Designing a minibinder against FliW

The target is flagellar assembly factor FliW from Clostridia: MKIKTKFFGEIEVEEKQIINFVEGIPGFPEYERYVLINDEEVGFTFLQSIDEWSLCFITLPPATIVGDYSFDLSDEAVEKLELEKPEDAITLAILNIPEDFKKMTANLRAPIVINVKNNKGIQELLDGDNYSMKHQVFKGDV

The starting binder is: MKINYKEMKKLVKKLFKSSGNKENKEEFKIIIAAFLAIILSNPKGEITEEEFEEKFEEMMKILEELRKQ

In silico complex, binder last:
Amino acid sequence: MKIKTKFFGEIEVEEKQIINFVEGIPGFPEYERYVLINDEEVGFTFLQSIDEWSLCFITLPPATIVGDYSFDLSDEAVEKLELEKPEDAITLAILNIPEDFKKMTANLRAPIVINVKNNKGIQELLDGDNYSMKHQVFKGDV
Amino acid sequence: MKINYKEMKKLVKKLFKSSGNKENKEEFKIIIAAFLAIILSNPKGEITEEEFEEKFEEMMKILEELRKQ
């Protein structure tokens, strides 16, 4: 099927590429279907809504931002994802990219988690204070 | 002009070559992030060639300052 995207014009998407967010993403519950567009050259992954072209989350792998990123999924999240093994999950941190790009932040406290075996996804809110929702991507004075 | 992500990357690479700067993966990522910020702030997705070149030069000045720290 052909879809319109925020950053890539029209692209062809196969059914097997569709990621289903069973409850949507918080703030966007009506949009459950997404596709990943990877730019390995730059390292961004775009989480593009199939149903709304202007809805696209720009993400980075959390481990590229903090080298020891780790967390335990809640029992509810494991059930919703039907996750059998932890290695079947990939994790993405949604970026906030303001006009002043130096103030870019990553949401490390509420990662996107996707089960690559069944393409189910959620946004998981982590317990505790280990990670920030507004982690600065660029450290240092600029 | 109207720039999608793929064309933006091509223009950035062209400007790196014409400026004589060696392309650095981390600097390329930073510049791409800066141009994404511009696209996100412009709901019609249009940018003039002059605006693009001005922003690129601004980014190279910022990166030069970061190298001195």

All structures and binding effects here are computed predictions, not laboratory measurements.

What is the effect of editing the binder with p.Tyr5Phe, p.Phe28Gln, p.Ala33Asn and p.Ile62Phe together? It is strongly negative for predicted binding. In the starting design, which stays the current lead, Tyr5 on the first helix hydrogen-bonds to the target's Asp39, while Phe28, Ala33 and Ile62 meet the target's Val42, Phe44 and Phe101, respectively. The variant cannot be placed reliably. Losing the tyrosine hydroxyl and putting polar groups against greasy residues could both hurt, but no edit is isolated.

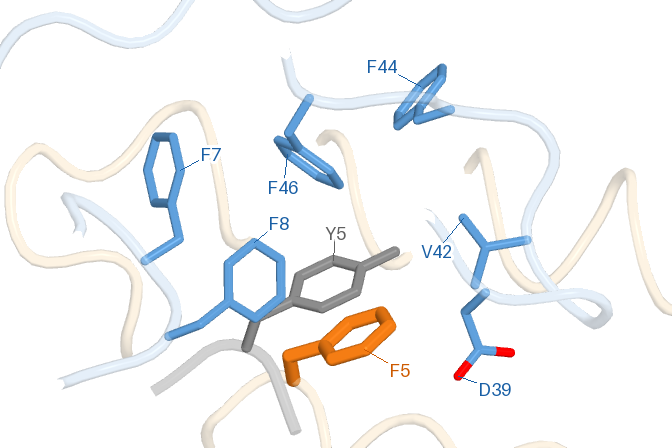
The p.Tyr5Phe edit near target Phe7, Phe8, Asp39 and Phe46, with the old side chain gray, the new one orange and target residues blue. These views use one predicted model apiece and draw its polar contacts as dashes; a bond that most other predictions lack is treated as absent in the text.

Does p.Ile30Met make the binder stick better? No, predicted binding stays roughly where it was, and the edit is left behind. On the second helix, either side chain lies against the target's Phe101 and Phe138, so the two hydrophobic residues seem interchangeable here.

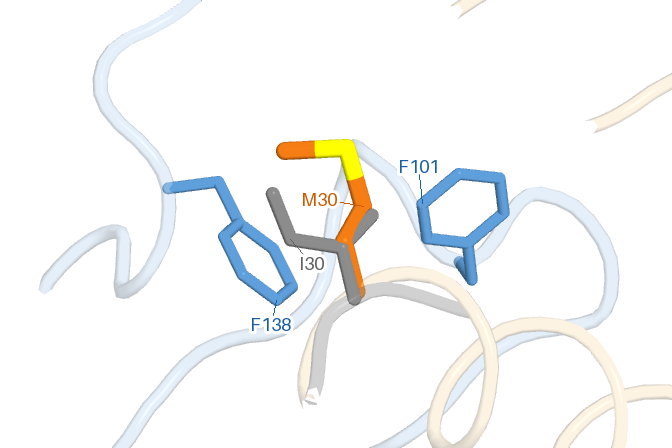
The p.Ile30Met edit beside target Phe101 and Phe138.

Can p.Ala33Ser with p.Lys44Asp be regarded as beneficial? Yes, the pair improves predicted binding and becomes the current lead. Binder position 33 trades the target's Phe44 for Phe138, and loop position 44, previously without a lasting contact, now grazes the target's Trp53. The binder's Leu36 and Ala37 also reach target Ile97 and Phe101. The second helix may sit more snugly, though neither edit can take the credit alone.

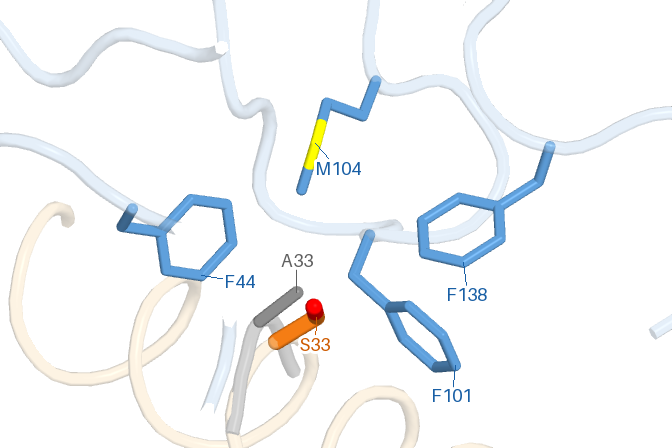
The p.Ala33Ser edit among target Phe44, Phe101, Met104 and Phe138.

Does combining p.Asn4Leu, p.Tyr5Ile, p.Phe28Tyr and p.Leu36Thr improve binding? No, the prediction is far worse, with no dependable bound arrangement. In the current lead, Asn4 only skims the target, but Tyr5 bonds to target Asp39, Phe28 covers target Val42, and Leu36 nestles among target Phe7, Phe44, Ile58 and Ile97. Losing the tyrosine and putting a small polar threonine in that oily patch are both plausible causes.

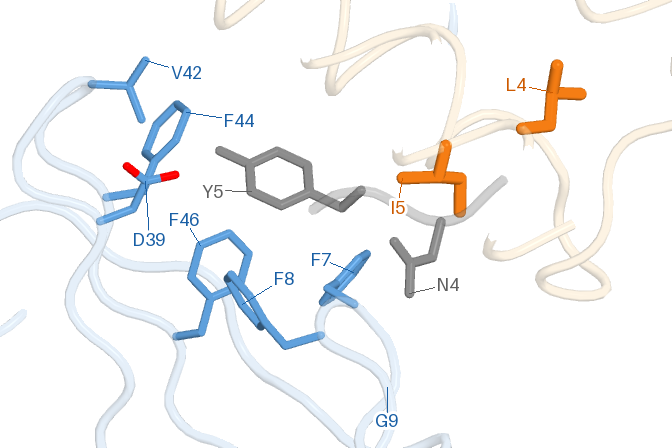
The p.Tyr5Ile and p.Asn4Leu edits, laid onto the earlier design's pose, near target Phe7, Phe8, Gly9 and Asp39.

Should I prioritize p.Leu40Val when choosing which binders to make? Yes, predicted binding rises sharply, and this becomes the current lead. Leucine, on the second helix, touches the target's Phe7, Ile58 and Ile97, and valine gives up Ile58. Meanwhile the binder's Tyr5 regains a backbone hydrogen bond to target Phe7, and its Ile38 reaches target Glu99. The shorter side chain may let the neighboring parts settle closer.

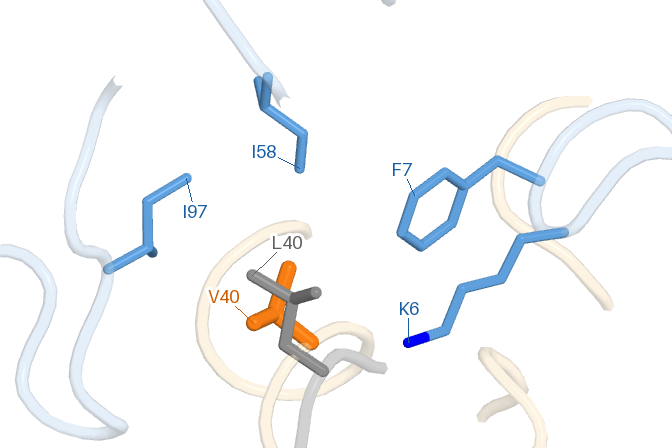
The p.Leu40Val edit near target Lys6, Phe7, Ile58 and Ile97.

Is the variant with p.Tyr5Leu and p.Gly45Asn worth synthesizing for tighter binding? No, it is expected to bind much worse. Leu5 still touches the target's Phe7, Phe8 and Phe46, but the hydrogen bonds to Asp39 and the Phe7 backbone are gone. Asn45 leans on target Lys6 and Phe7, which glycine only brushed. Hydrophobic contact alone may be insufficient at position 5, although replacing a flexible loop glycine could also be costly.

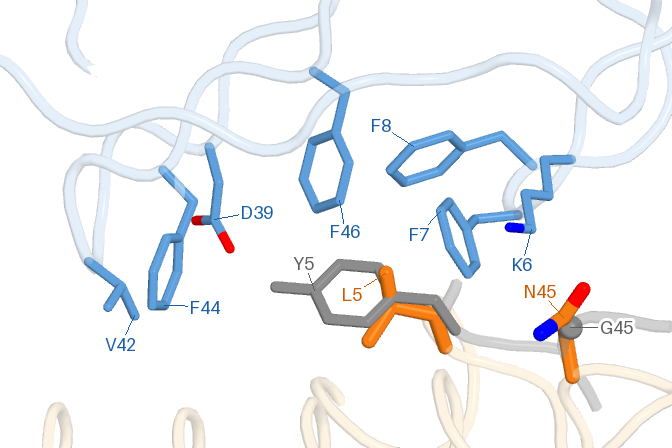
The p.Tyr5Leu and p.Gly45Asn edits near target Lys6, Phe7, Phe8, Asp39 and Phe46.

What do p.Lys29Met, p.Ala37Lys, p.Ile39Pro and p.Met59Gln together do to binding? The predicted effect is strongly negative, and the binder shifts on the target. Met29 extends from the target's Val42 to Phe44 and Leu60, but Lys37 leaves target Glu99 and Phe101 for Pro98 and the Ile97 backbone. Pro39 loses target Phe7, and Gln59 nearly lets go of target Phe101. Proline disrupts helices, which makes it one suspect among several.

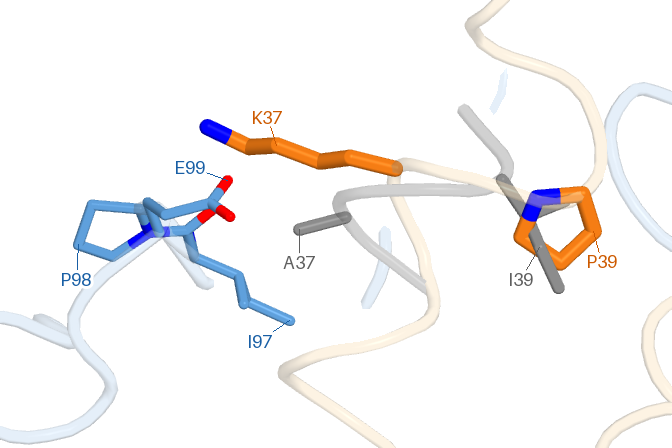
The p.Ala37Lys and p.Ile39Pro edits, with the old binder laid onto the new pose, near target Ile97, Pro98 and Glu99.

Does p.Ile39Met help the binder hold on to the target? Yes, it improves predicted binding and joins the current lead. Both side chains rest on the target's Phe7, so the contacts offer little explanation. Flexible, unbranched methionine may suit the helix and the neighboring ring better.

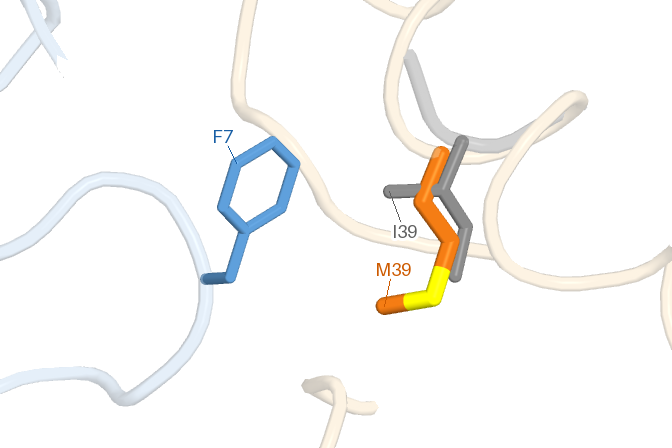
The p.Ile39Met edit beside target Phe7.

Is p.Ile30Met beneficial in this new setting? No, it is predicted to be inconsequential and is not kept. Isoleucine touches the target's Phe101 and Val142, while methionine retains only Phe101, suggesting that the Val142 contact matters little.

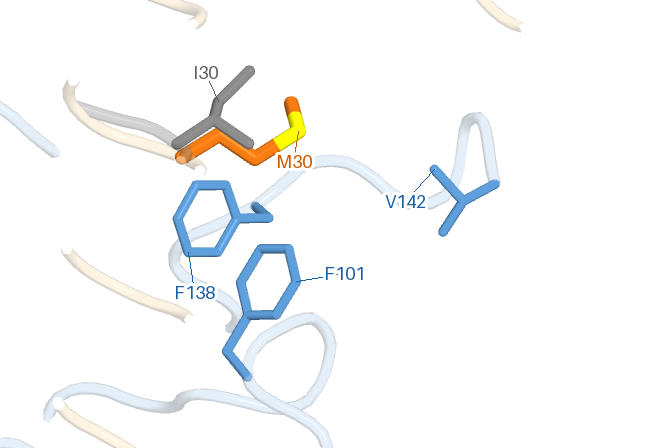
The p.Ile30Met edit near target Phe101, Phe138 and Val142.

Does p.Ile32Ala improve binding? No, it makes predicted binding worse. Alanine still reaches the target's Val42, but with much less hydrophobic surface. Elsewhere, the binder's Ser33, Leu36 and Met59 lose target Phe138, Ile97 and Phe101, respectively, despite new contacts for the first two. Isoleucine's bulk may help seat the second helix.

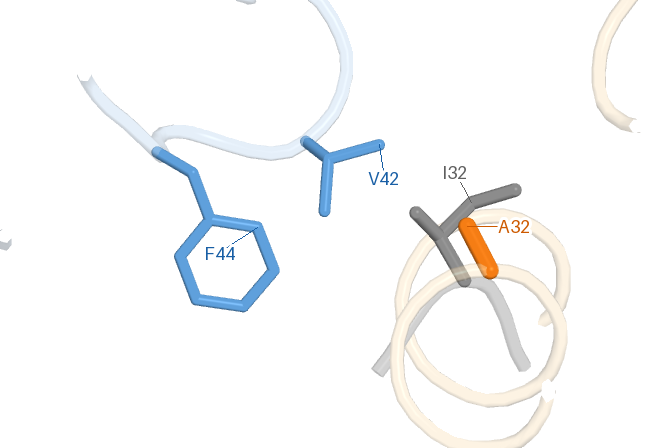
The p.Ile32Ala edit near target Val42 and Phe44.

Should p.Lys9Arg with p.Pro43Ala be a priority? No, predicted binding falls steeply. On the first helix, arginine preserves lysine's salt bridges to the target's Asp39 and Glu41, while Ala43 loses only proline's faint touch on target Lys6 and Trp53. These contacts do not explain so large a drop. Proline may shape the binder's loop, but the edits are not tested separately.

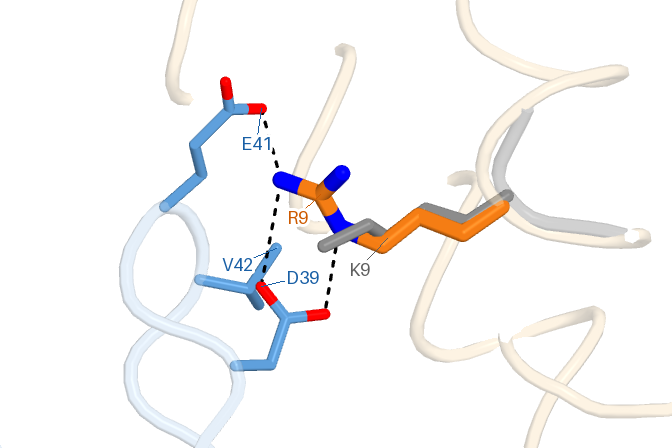
The p.Lys9Arg edit near target Asp39, Glu41 and Val42.

Is p.Lys6Met worth making if my goal is tighter binding? Probably not, since predicted binding looks unchanged. The binder's first-helix lysine just skirts the target's Phe7 and Phe8. Methionine makes fuller contact with Phe8, apparently to little effect, so lysine stays.

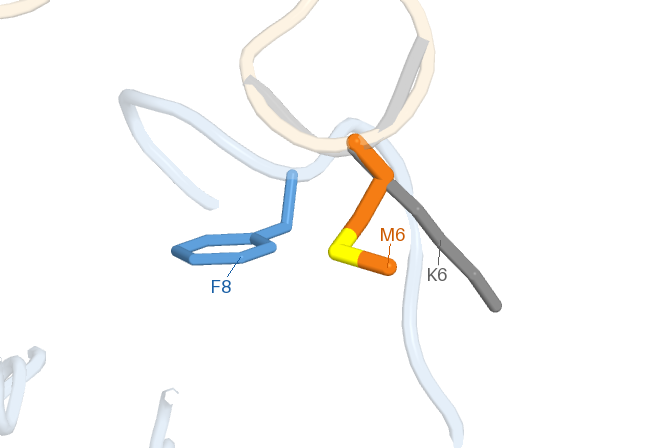
The p.Lys6Met edit beside target Phe8.

What is the combined effect of p.Asn21Met, p.Asn24Thr, p.Lys29Phe and p.Ile30Met? It is positive for predicted binding, and all four enter the current lead. Loop positions 21 and 24 stay clear of the target. Where Lys29 met only the target's Val42, phenylalanine also reaches Phe44, Leu60, Val137 and Phe138, and Met30 adds target Phe138 to Phe101 and Val142. Since p.Ile30Met alone was neutral, the ring filling a hydrophobic patch is the likeliest explanation, though it is not isolated.

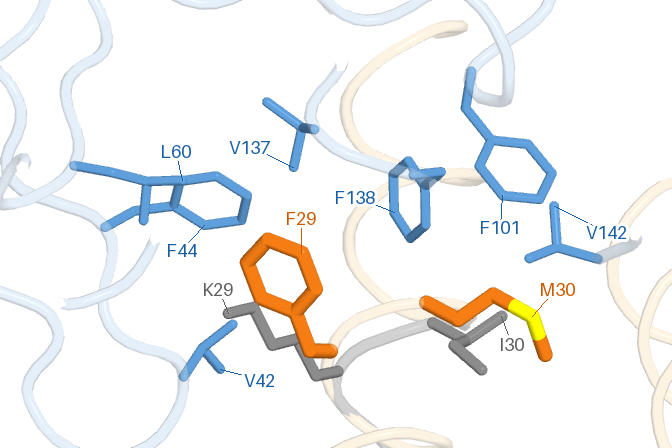
The p.Lys29Phe and p.Ile30Met edits among target Val42, Phe44, Leu60, Phe101, Val137 and Phe138.

Does p.Tyr5Lys make the binder stick better? No, predicted binding is far worse, and the model finds no convincing placement. Tyrosine sets its ring among the target's Phe7, Phe8 and Phe46 while bonding to Asp39. Lysine could in principle pair with that aspartate, but its charge probably suits the aromatic surroundings poorly. This single edit shows how much the prediction depends on position 5.

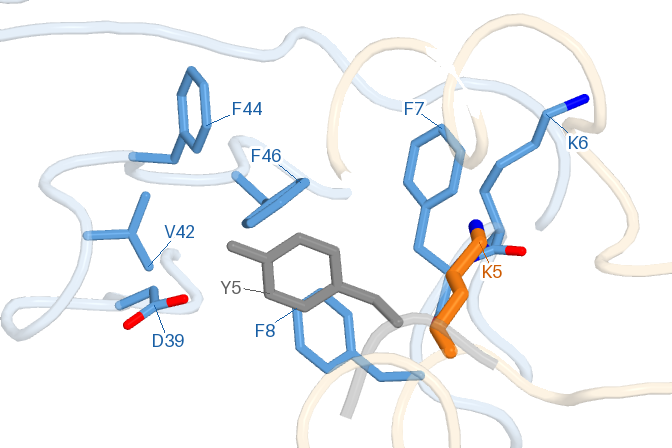
The p.Tyr5Lys edit, laid onto the earlier design's pose, near target Phe7, Phe8, Asp39 and Phe46.

Can p.Glu64Lys be counted as beneficial? No, it is inconsequential in the model and is set aside. This third-helix position has no lasting target contact with either residue, which probably explains why reversing its charge matters so little.

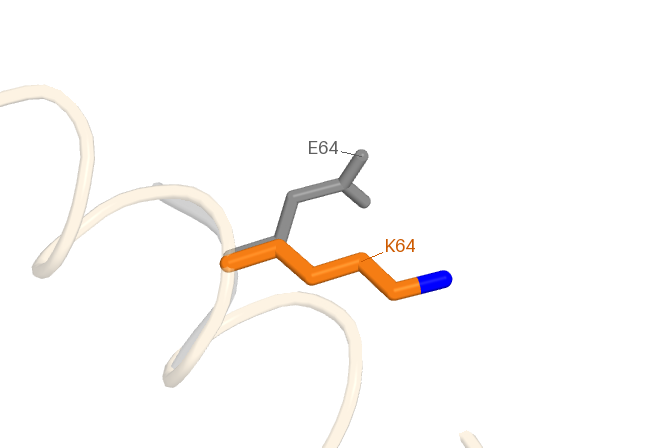
The p.Glu64Lys edit, with no target residue close enough to draw.

Does p.Phe35Ile improve binding? No, the prediction is roughly neutral, so phenylalanine stays. Although position 35 is on the second helix, neither side chain engages the target. Nearby, the binder's Ile38 gains target Glu99 and its Met39 loses target Phe7, with no evident net effect.

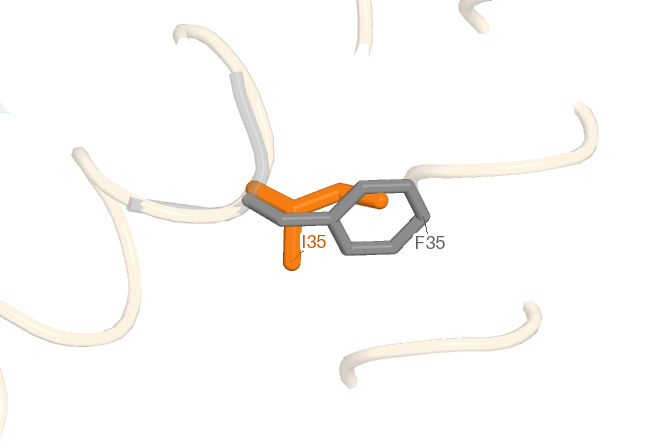
The p.Phe35Ile edit, with no target residue close enough to draw.

Should I put p.Ala34Gly high on my list? There is no particular reason to, as predicted binding is unchanged. Removing this second-helix methyl group nearly ends its contact with the target's Phe101, but the binder's Ile62 now meets that ring and may compensate. The current lead keeps alanine.

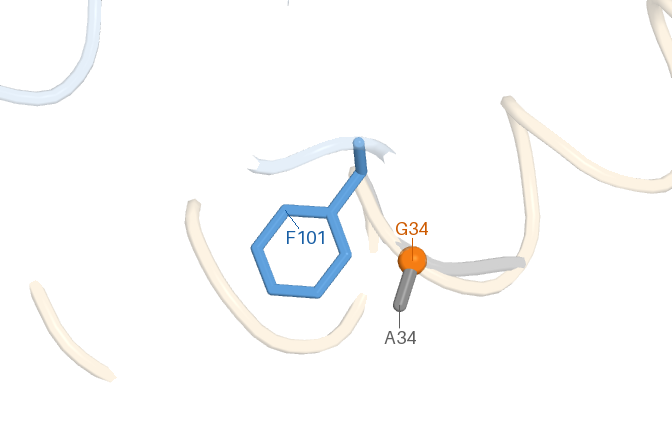
The p.Ala34Gly edit beside target Phe101.

Is p.Ser18Glu worth synthesizing? Probably not, because computed binding hardly moves. Neither serine nor glutamate at this first-helix position makes steady contact with the target, so the added charge seems to have no partner there. The edit is dropped.

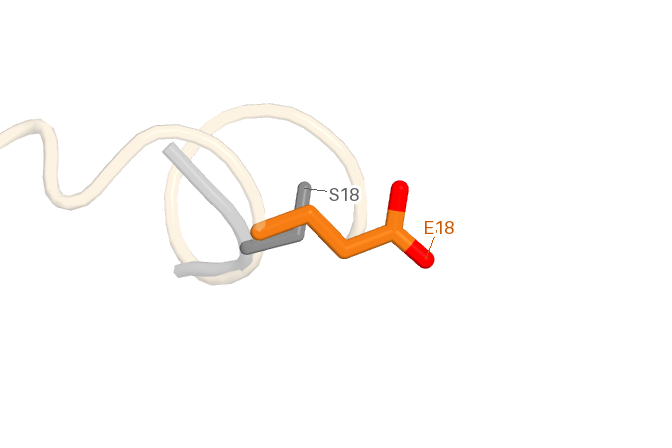
The p.Ser18Glu edit, with no target residue close enough to draw.

What is the effect of pairing p.Ala34Gly with p.Glu54Lys? It is neutral for predicted binding, and the current lead stands. Glycine again loosens its hold on the target's Phe101 as the binder's Ile62 makes contact. Position 54, on the third helix, stays off the target whichever charge it carries.

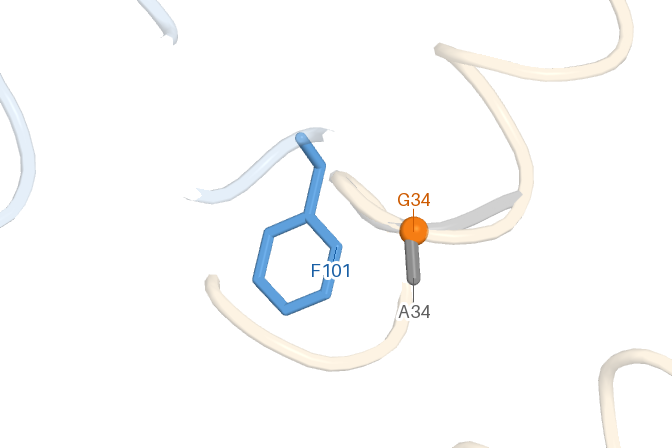
The p.Ala34Gly edit beside target Phe101.

The best design overall carries p.Asn21Met, p.Asn24Thr, p.Lys29Phe, p.Ile30Met, p.Ala33Ser, p.Ile39Met, p.Leu40Val and p.Lys44Asp. It has a confidently modelled interface and is predicted to bind far better than the starting design.

Its sequence is: MKINYKEMKKLVKKLFKSSGMKETKEEFFMIISAFLAIMVSNPDGEITEEEFEEKFEEMMKILEELRKQ

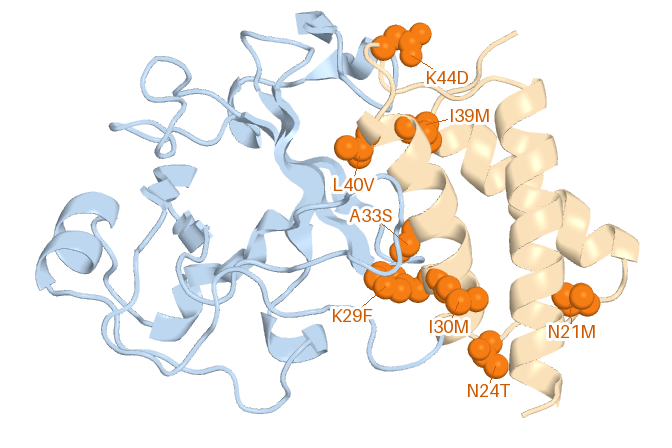
The final complex, with the target pale blue, the binder pale orange and side chains that differ from the start as orange spheres.

Against FliW, the predictions favor a largely hydrophobic binding face with a few polar anchors. On the binder's first helix, they favor tyrosine at position 5, with its ring among target Phe7, Phe8 and Phe46 and its hydroxyl toward Asp39. The binder's Lys9 and Lys13 complement the target's acidic Asp39 and Glu41.

The second helix supplies most of the remaining interface. The favored design has phenylalanines at 28 and 29 and a bulky Ile32 around target Val42, with Phe29 extending to Phe44, Leu60 and Phe138, and Leu36 filling the patch by target Phe44 and Ile58. Position 30 accepts isoleucine or methionine, and positions 33, 34 and 37 carry small side chains by target Phe138 and Phe101. Beside target Phe7, the predictions prefer methionine at 39 and, most clearly, valine over leucine at 40.

They argue against replacing Tyr5 or shrinking Ile32. Proline in the second helix, polar residues at its hydrophobic contacts, and changes to the binder's Lys9, Pro43 or Gly45 also call for caution, though these appear only in combined edits. Changing charges away from the interface brings no predicted gain.